User: The target is the DUF4377 domain-containing protein from Neisseria animaloris: MNIFHKLTCLLTVAAGACTVSPASSDIYWVSGTKAECSAGAGKMMCLRVSKHPDLQQADWQYFYAPIKGFVFEEGILKKIEVRKTELVPETVPADASSIRYTLVRELEKRPDNPELYR

The starting binder is a nanobody: EVQLVESGGGVVQPGGSLRLSCAASGSISGINYMAWYRQAPGKQRELVALITSSGNTYSADSVKGRFTISRVNAKDTVYLQMNSLRPEDTALYYCYMYSNYNGRDDRYWGQGTLVTVSS

The predicted pose of the binder on its target:
Amino acid sequence: MNIFHKLTCLLTVAAGACTVSPASSDIYWVSGTKAECSAGAGKMMCLRVSKHPDLQQADWQYFYAPIKGFVFEEGILKKIEVRKTELVPETVPADASSIRYTLVRELEKRPDNPELYR
Amino acid sequence: EVQLVESGGGVVQPGGSLRLSCAASGSISGINYMAWYRQAPGKQRELVALITSSGNTYSADSVKGRFTISRVNAKDTVYLQMNSLRPEDTALYYCYMYSNYNGRDDRYWGQGTLVTVSS
Repeated sequence: MNIFHKLTCLLTVAAGACTVSPASSDIYWVSGTKAECSAGAGKMMCLRVSKHPDLQQADWQYFYAPIKGFVFEEGILKKIEVRKTELVPETVPADASSIRYTLVRELEKRPDNPELYR
Repeated sequence: EVQLVESGGGVVQPGGSLRLSCAASGSISGINYMAWYRQAPGKQRELVALITSSGNTYSADSVKGRFTISRVNAKDTVYLQMNSLRPEDTALYYCYMYSNYNGRDDRYWGQGTLVTVSS
């Protein structure tokens, strides 16, 4: 996990440091087709996601975690901005992801193009 | 081996209409999408329209409102109704079908049918 920090500013009369909470925000492409994927001993329907913002360099992977606020639309390739929040280990069930994914905004929708999934 | 067979291309005047047809020569399991792509001389191949297994349709902005894609599920057949044709619609049009079934991505391309829009 890459945490992007920005140390900023200032605000106290005393010699205080300003901190900006790290925002871990990435651009994902999400396929308009879910695919069956392995989930331990069973199977589930996974999103197919590329974490590379350039579609020409896309690396499509099964994505097992939910993205809060994201609406899957069959046949629509979506570019989205996603915030990642690292969960405190004590609060994470043993069989759950330690990262919560939240939709910040949809940046682009276009008709899906399965040739991109090579 | 399943093949896609296109028909309906030809020469038409600006403002005219054409209907493209494409059928699979055999059965394809789990078709997610049927689509039409086009490639004009010196250009990259681009998606024109796509229809999903649930019947939702999507079109490129350049053809939206003028072209309509449809499918007949029982026959693995897809159509493209092209209205209000423009010279810039001149291209080789390819039928495409995509299936993700049992973890496999299968892609089928037609040979292309030429559409020429000219006076």

Where do they meet?

Advisor: At a patch of the target that includes Gly32, Thr33, Arg48, Glu74 to Ile76, and Pro111 to Glu115. The nanobody uses its three CDR loops and part of its framework. Numbering is sequential along each chain rather than by an antibody scheme. All structures and binding effects here are computed, and only experiments could confirm them.

User: Is the Y96R candidate predicted to strengthen or weaken binding?

Advisor: To weaken it greatly. The binder's Tyr96, in CDR3, rests against the target's Pro114 and Glu115 and hydrogen-bonds to the latter. Arginine gives no reliable placement, so an opposite charge apparently cannot replace the ring's fit.

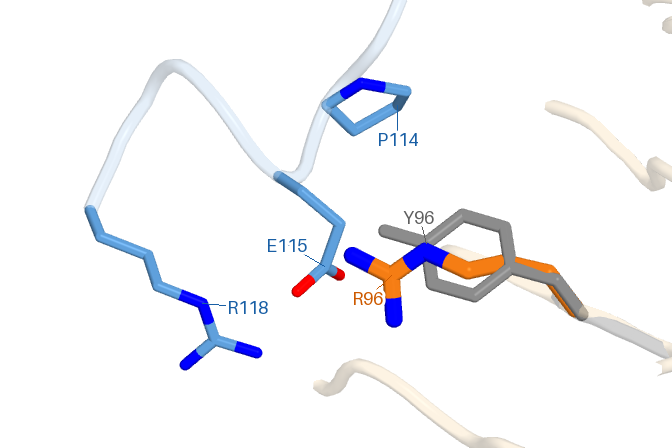
Overlay of Y96R near the target's Pro114, Glu115 and Arg118, with the old side chain gray, the new one orange and target residues blue. Dashes in these pictures mark polar contacts in a single prediction; a bond that most other predictions lack is treated as absent in the text.

User: Is predicted binding lower or higher after S53N?

Advisor: Essentially the same. In CDR2, Ser53 hydrogen-bonds to the target's Glu74, which asparagine only grazes. Other CDR2 contacts with that glutamate may cover the loss. The starting binder remains the best design so far.

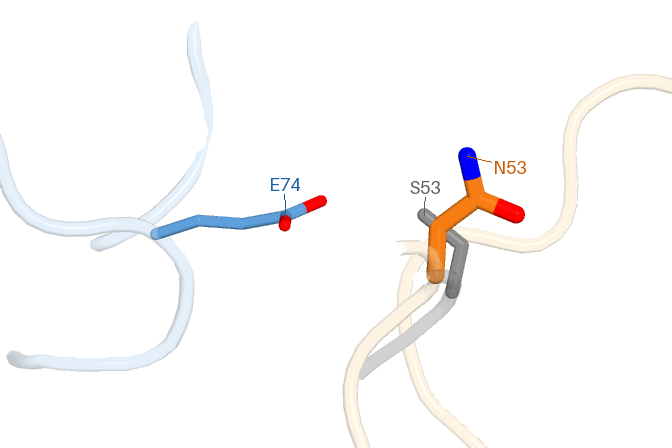
S53N beside the target's Glu74.

User: Is the nanobody expected to bind better with N32F?

Advisor: No, far worse. Its Asn32, in CDR1, only brushes the target's Thr33, yet phenylalanine leaves the docking uncertain. So light a contact does not explain this, though a bulky ring might disturb the loop.

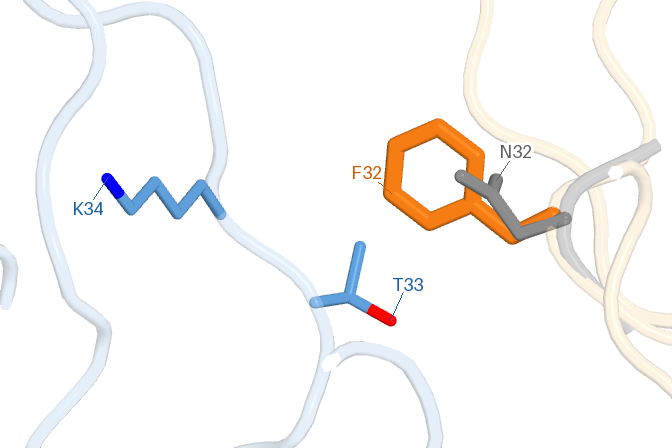
Overlay of N32F near the target's Thr33 and Lys34.

User: With T57A, is modelled binding tightened or loosened?

Advisor: Tightened, by the look of it. Neither threonine nor alanine at this CDR2 position keeps contact with the target, so the effect seems indirect. Elsewhere, the binder's Tyr37 and Leu47 gain packing against the target's Glu115 and Asn113, respectively, and its Thr52 gains a hydrogen bond to the target's Glu74. This becomes the best design so far, and T57A carries forward.

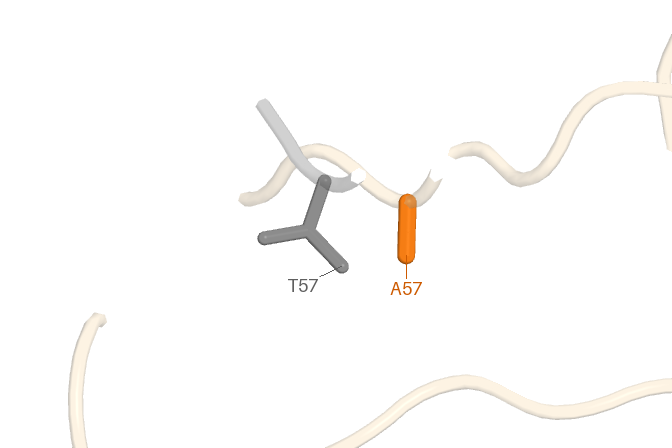
T57A, with no target residue close enough to draw.

User: Is R107D predicted to strengthen or weaken binding?

Advisor: To weaken it sharply. Arg107, in CDR3, forms a salt bridge with the target's Glu115 and a hydrogen bond to its Pro114 backbone, while lying against its like-charged Arg118. Aspartate might suit Arg118, but it cannot replace either bond, and no dependable pose emerges.

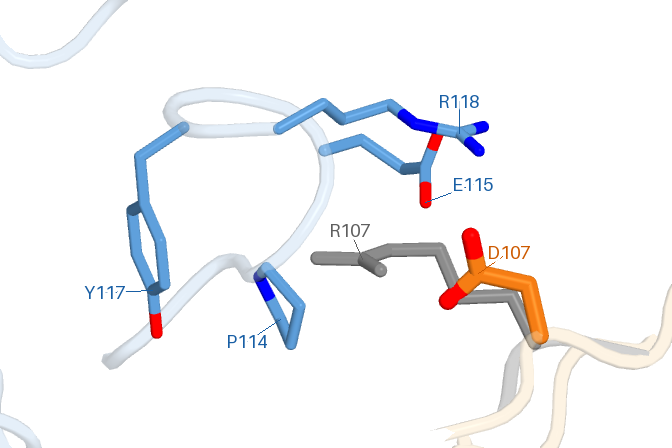
Overlay of R107D near the target's Pro114, Glu115 and Arg118.

User: Is computed binding lower or higher after T52Y?

Advisor: Much lower. The binder's Thr52, in CDR2, nestles against the target's Glu74 and hydrogen-bonds to it. Tyrosine also has a hydroxyl, but on a much larger side chain that probably does not fit, and the complex becomes uncertain.

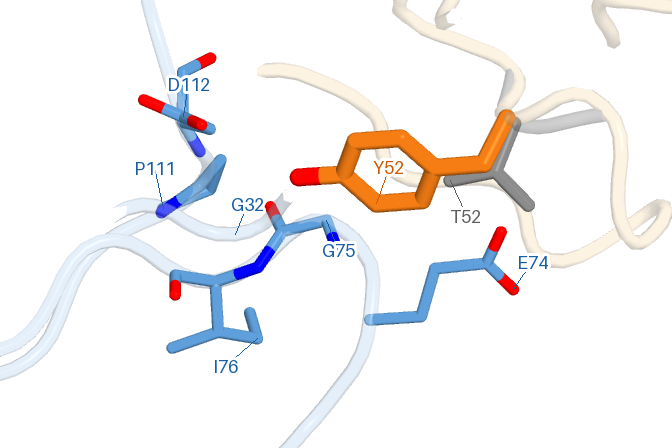
Overlay of T52Y near the target's Glu74, Gly75 and Ile76.

User: Is the nanobody expected to bind better with Y33W?

Advisor: No, much worse. Its Tyr33, in CDR1, hydrogen-bonds to the target's Gly32 backbone and Asp112, and fits against the target's Thr33, Gly75, Asp112 and Pro114. Tryptophan is wider and lacks the hydroxyl, which may be why it finds no convincing placement.

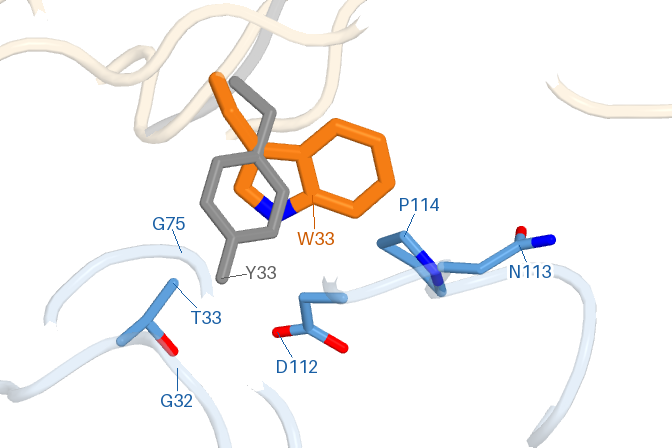
Overlay of Y33W among the target's Gly32, Asp112 and Pro114.

User: With R107E, is modelled binding tightened or loosened?

Advisor: Loosened considerably, with no trustworthy pose. Against the best design so far, which still has Arg107, glutamate swaps the salt bridge to the target's Glu115 for likely repulsion. Its extra length over aspartate brings no rescue.

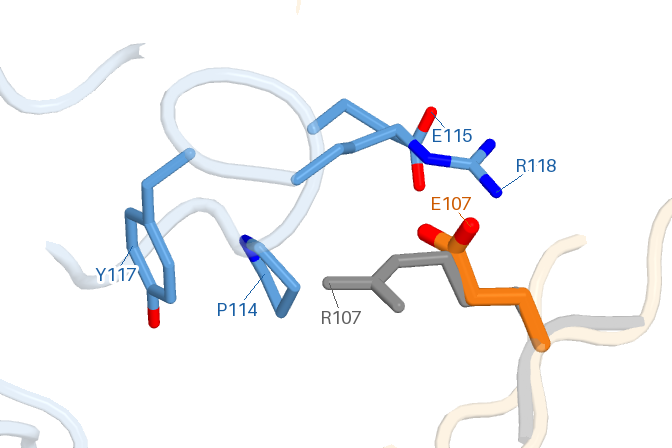
Overlay of R107E near the target's Glu115 and Arg118.

User: Is R107F predicted to strengthen or weaken binding?

Advisor: To weaken it severely, with the docking unresolved. Phenylalanine is neutral, so repulsion cannot be the whole story at this position. All three replacements lose arginine's bonds to the target's Glu115 and Pro114, the likelier common cause.

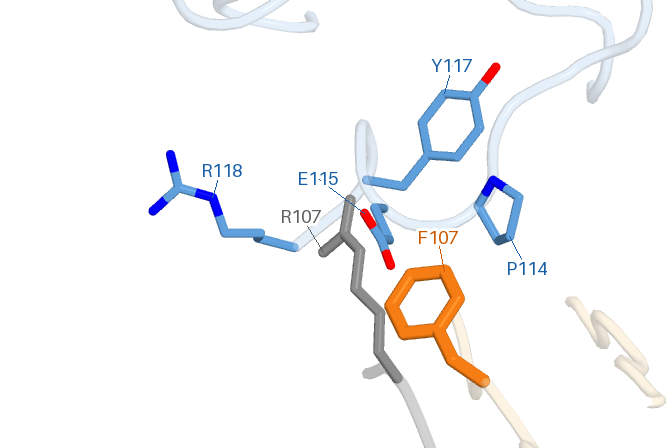
R107F near the target's Pro114, Glu115 and Tyr117.

User: Is computed binding lower or higher after Y33S?

Advisor: Far lower, and the nanobody's position is unclear. Serine keeps a hydroxyl, but is probably too short to reach the target's Gly32 and Asp112 as tyrosine does. It also gives up the ring's packing.

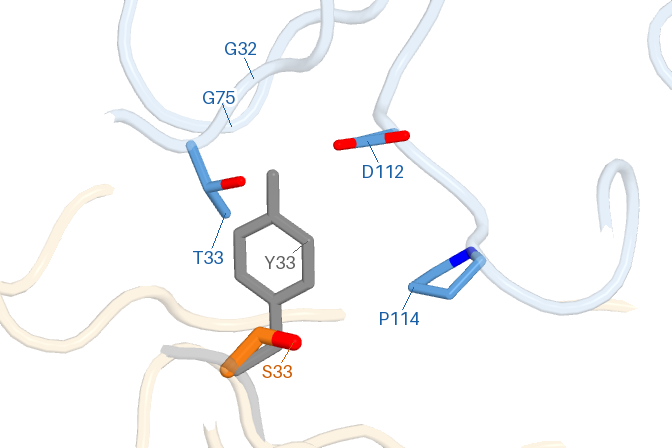
Overlay of Y33S among the target's Gly32, Thr33 and Asp112.

User: Is the nanobody expected to bind better with Y33H?

Advisor: No, substantially worse, without a credible pose. Histidine offers both a ring and hydrogen bonding, but its shorter reach presumably cannot reproduce tyrosine's links to the target's Gly32 and Asp112.

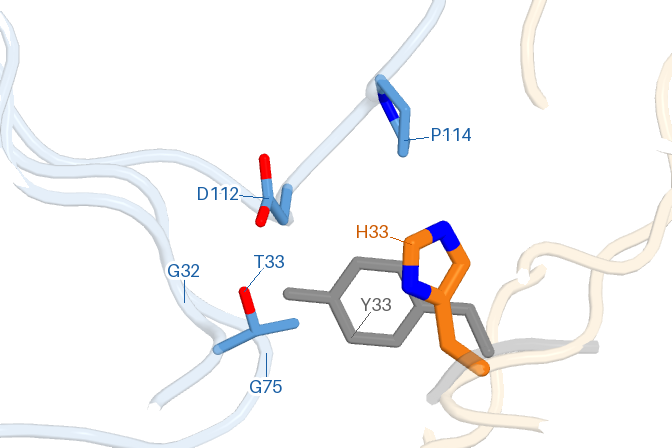
Overlay of Y33H among the target's Gly32, Gly75 and Asp112.

User: With S54P, is modelled binding tightened or loosened?

Advisor: Greatly loosened, it appears. The binder's Ser54 hydrogen-bonds to the target's Glu74. Proline has neither a hydroxyl nor a backbone NH to donate, and it may bend CDR2 as well. No reliable complex results.

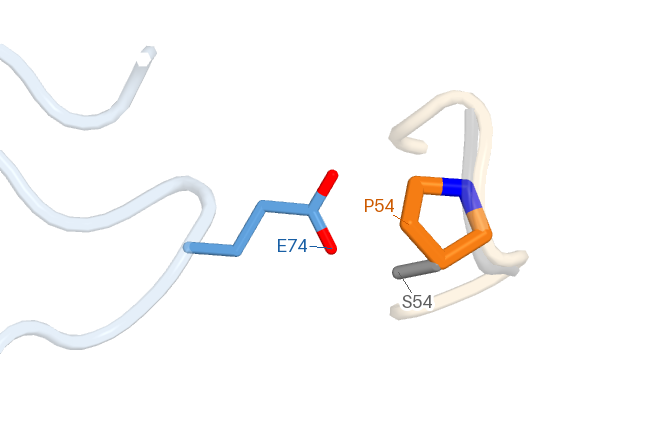
Overlay of S54P near the target's Glu74.

User: Is Y33R predicted to strengthen or weaken binding?

Advisor: To weaken it. Arginine could in principle pair with the target's Asp112, as tyrosine does by hydrogen bonding. Instead the nanobody docks differently, and its Arg33 merely skims the target's Glu86, Pro93, Ala96 and Ser98.

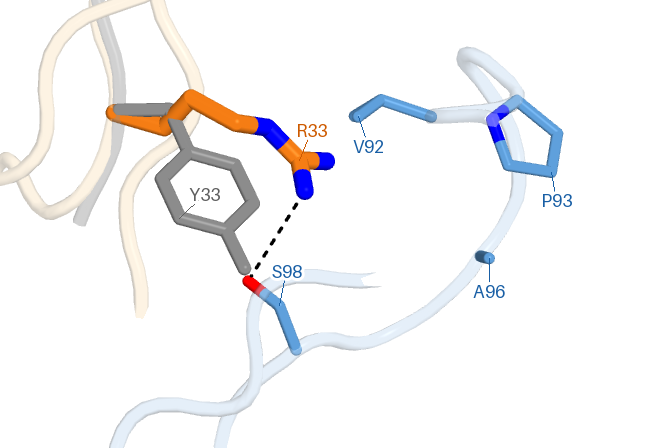
Y33R near the target's Pro93, Ala96 and Ser98, with the old binder laid onto the new pose.

User: Is computed binding lower or higher after Y33I?

Advisor: Much lower, with no well-defined placement. Isoleucine is hydrophobic, but its branched side chain can neither mimic a flat ring against the target's Gly75 and Pro114 nor supply tyrosine's hydrogen bonds.

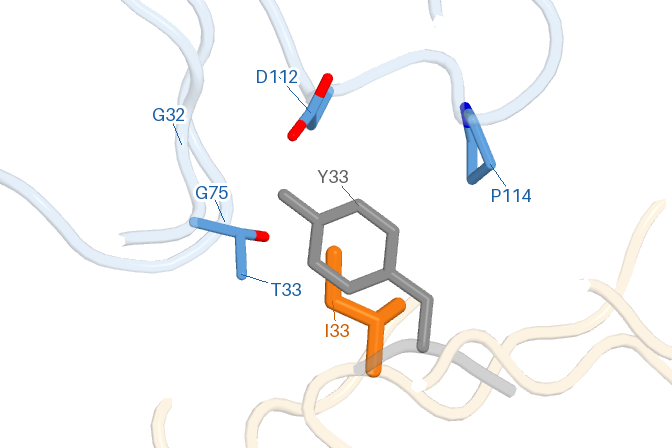
Y33I among the target's Gly75, Asp112 and Pro114.

User: Is the nanobody expected to bind better with Y98R?

Advisor: No, far worse. Its Tyr98, in CDR3, hydrogen-bonds to the target's Arg48 and leans on the target's Pro114. The mutation would put a long, positive side chain near Arg48, and repulsion or crowding may explain why the docking becomes uncertain.

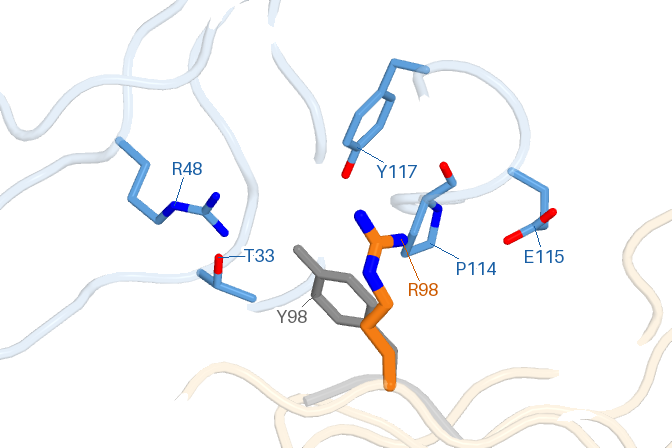
Overlay of Y98R near the target's Arg48 and Pro114.

User: With Y98G, is modelled binding tightened or loosened?

Advisor: Seemingly tightened. Glycine gives up both tyrosine contacts and makes no lasting ones, but the interface rearranges. The binder's framework Arg45 gains a salt bridge to the target's Glu115, while the binder's Tyr96 loses touch with that glutamate and its Arg107 loses the salt bridge to it. Arg107 now packs against the target's Pro114.

Removing the side chain may let CDR3 settle differently, without the bulk and charge that arginine brings. This becomes the best design so far, carrying T57A and Y98G.

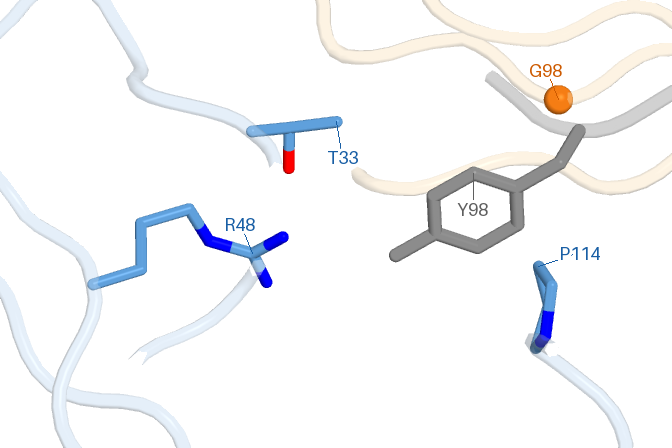
Y98G near the target's Thr33, Arg48 and Pro114.

User: Is D105A predicted to strengthen or weaken binding?

Advisor: To weaken it greatly. Asp105, in CDR3, forms a salt bridge with the target's Arg48, whereas alanine makes no sustained contact. The binder's Arg107 also loses its hold on the target's Pro114, and its Asn32 stops packing against the target's Thr33. New hydrogen bonds from CDR1 to Thr33, and packing of the binder's Leu50 against the target's Asp112, do not compensate. The salt bridge probably helps anchor CDR3.

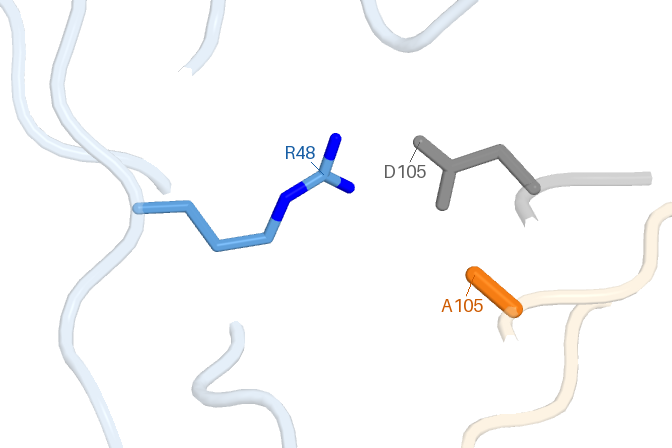
D105A near the target's Arg48.

User: Is computed binding lower or higher after Y33H, now with Y98G present?

Advisor: Lower than for the best design so far. Tyrosine's contacts vanish and the nanobody takes another pose, its His33 lying against the target's Glu86 and Ser98 and hydrogen-bonding to the target's Leu87 backbone. In neither background does histidine stand in for tyrosine.

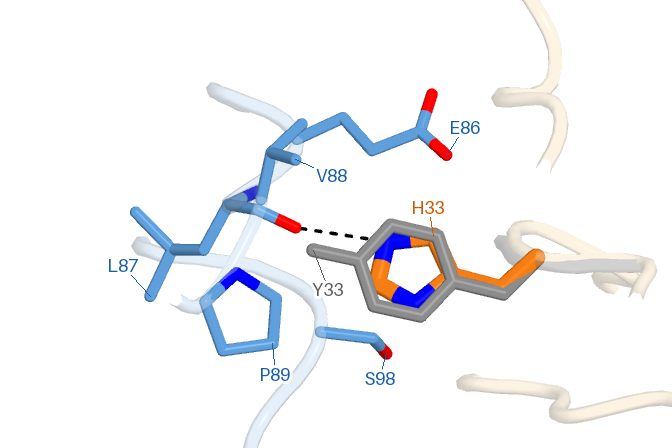
Y33H near the target's Glu86, Leu87 and Ser98, with the old binder laid onto the new pose.

User: Which design comes out best overall?

Advisor: The one with T57A and Y98G: EVQLVESGGGVVQPGGSLRLSCAASGSISGINYMAWYRQAPGKQRELVALITSSGNAYSADSVKGRFTISRVNAKDTVYLQMNSLRPEDTALYYCYMGSNYNGRDDRYWGQGTLVTVSS

It is predicted to bind far better than the starting nanobody, though confidence in its interface is only moderate.

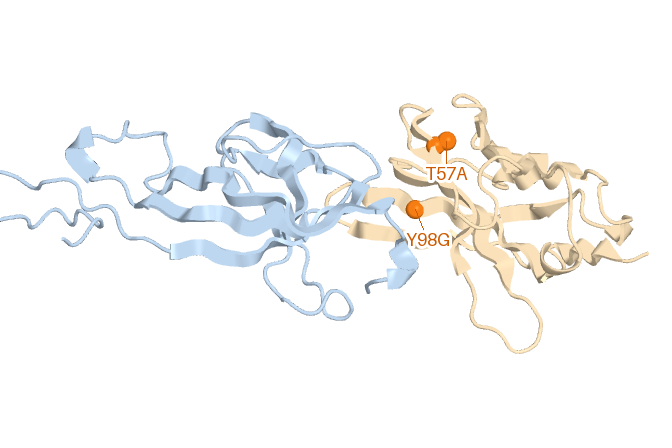
The whole final complex, with the target pale blue, the binder pale orange and the changed positions as orange spheres.

User: What does this target want from a binder?

Advisor: The predictions favor tyrosine at binder position 33, combining a flat ring with hydrogen bonds to the target's Gly32 and Asp112. They favor small hydrogen-bond donors in CDR2 around the target's Glu74, especially the binder's Thr52 and Ser54, while position 53 tolerates asparagine. The binder's Tyr58 adds packing alongside, though no candidate tests it.

In CDR3, they favor Tyr96 and Arg107 against the target's Pro114, and Asp105 opposite the target's Arg48. The framework's Arg45 supplies a positive partner for the target's Glu115. Both improvements come from smaller residues, Ala57 and Gly98, that make no lasting target contact themselves.

The predictions argue against bulky rings at binder positions 32 and 52, proline at 54, arginine at 96 or 98, and replacing the binder's Tyr33, Asp105 or Arg107.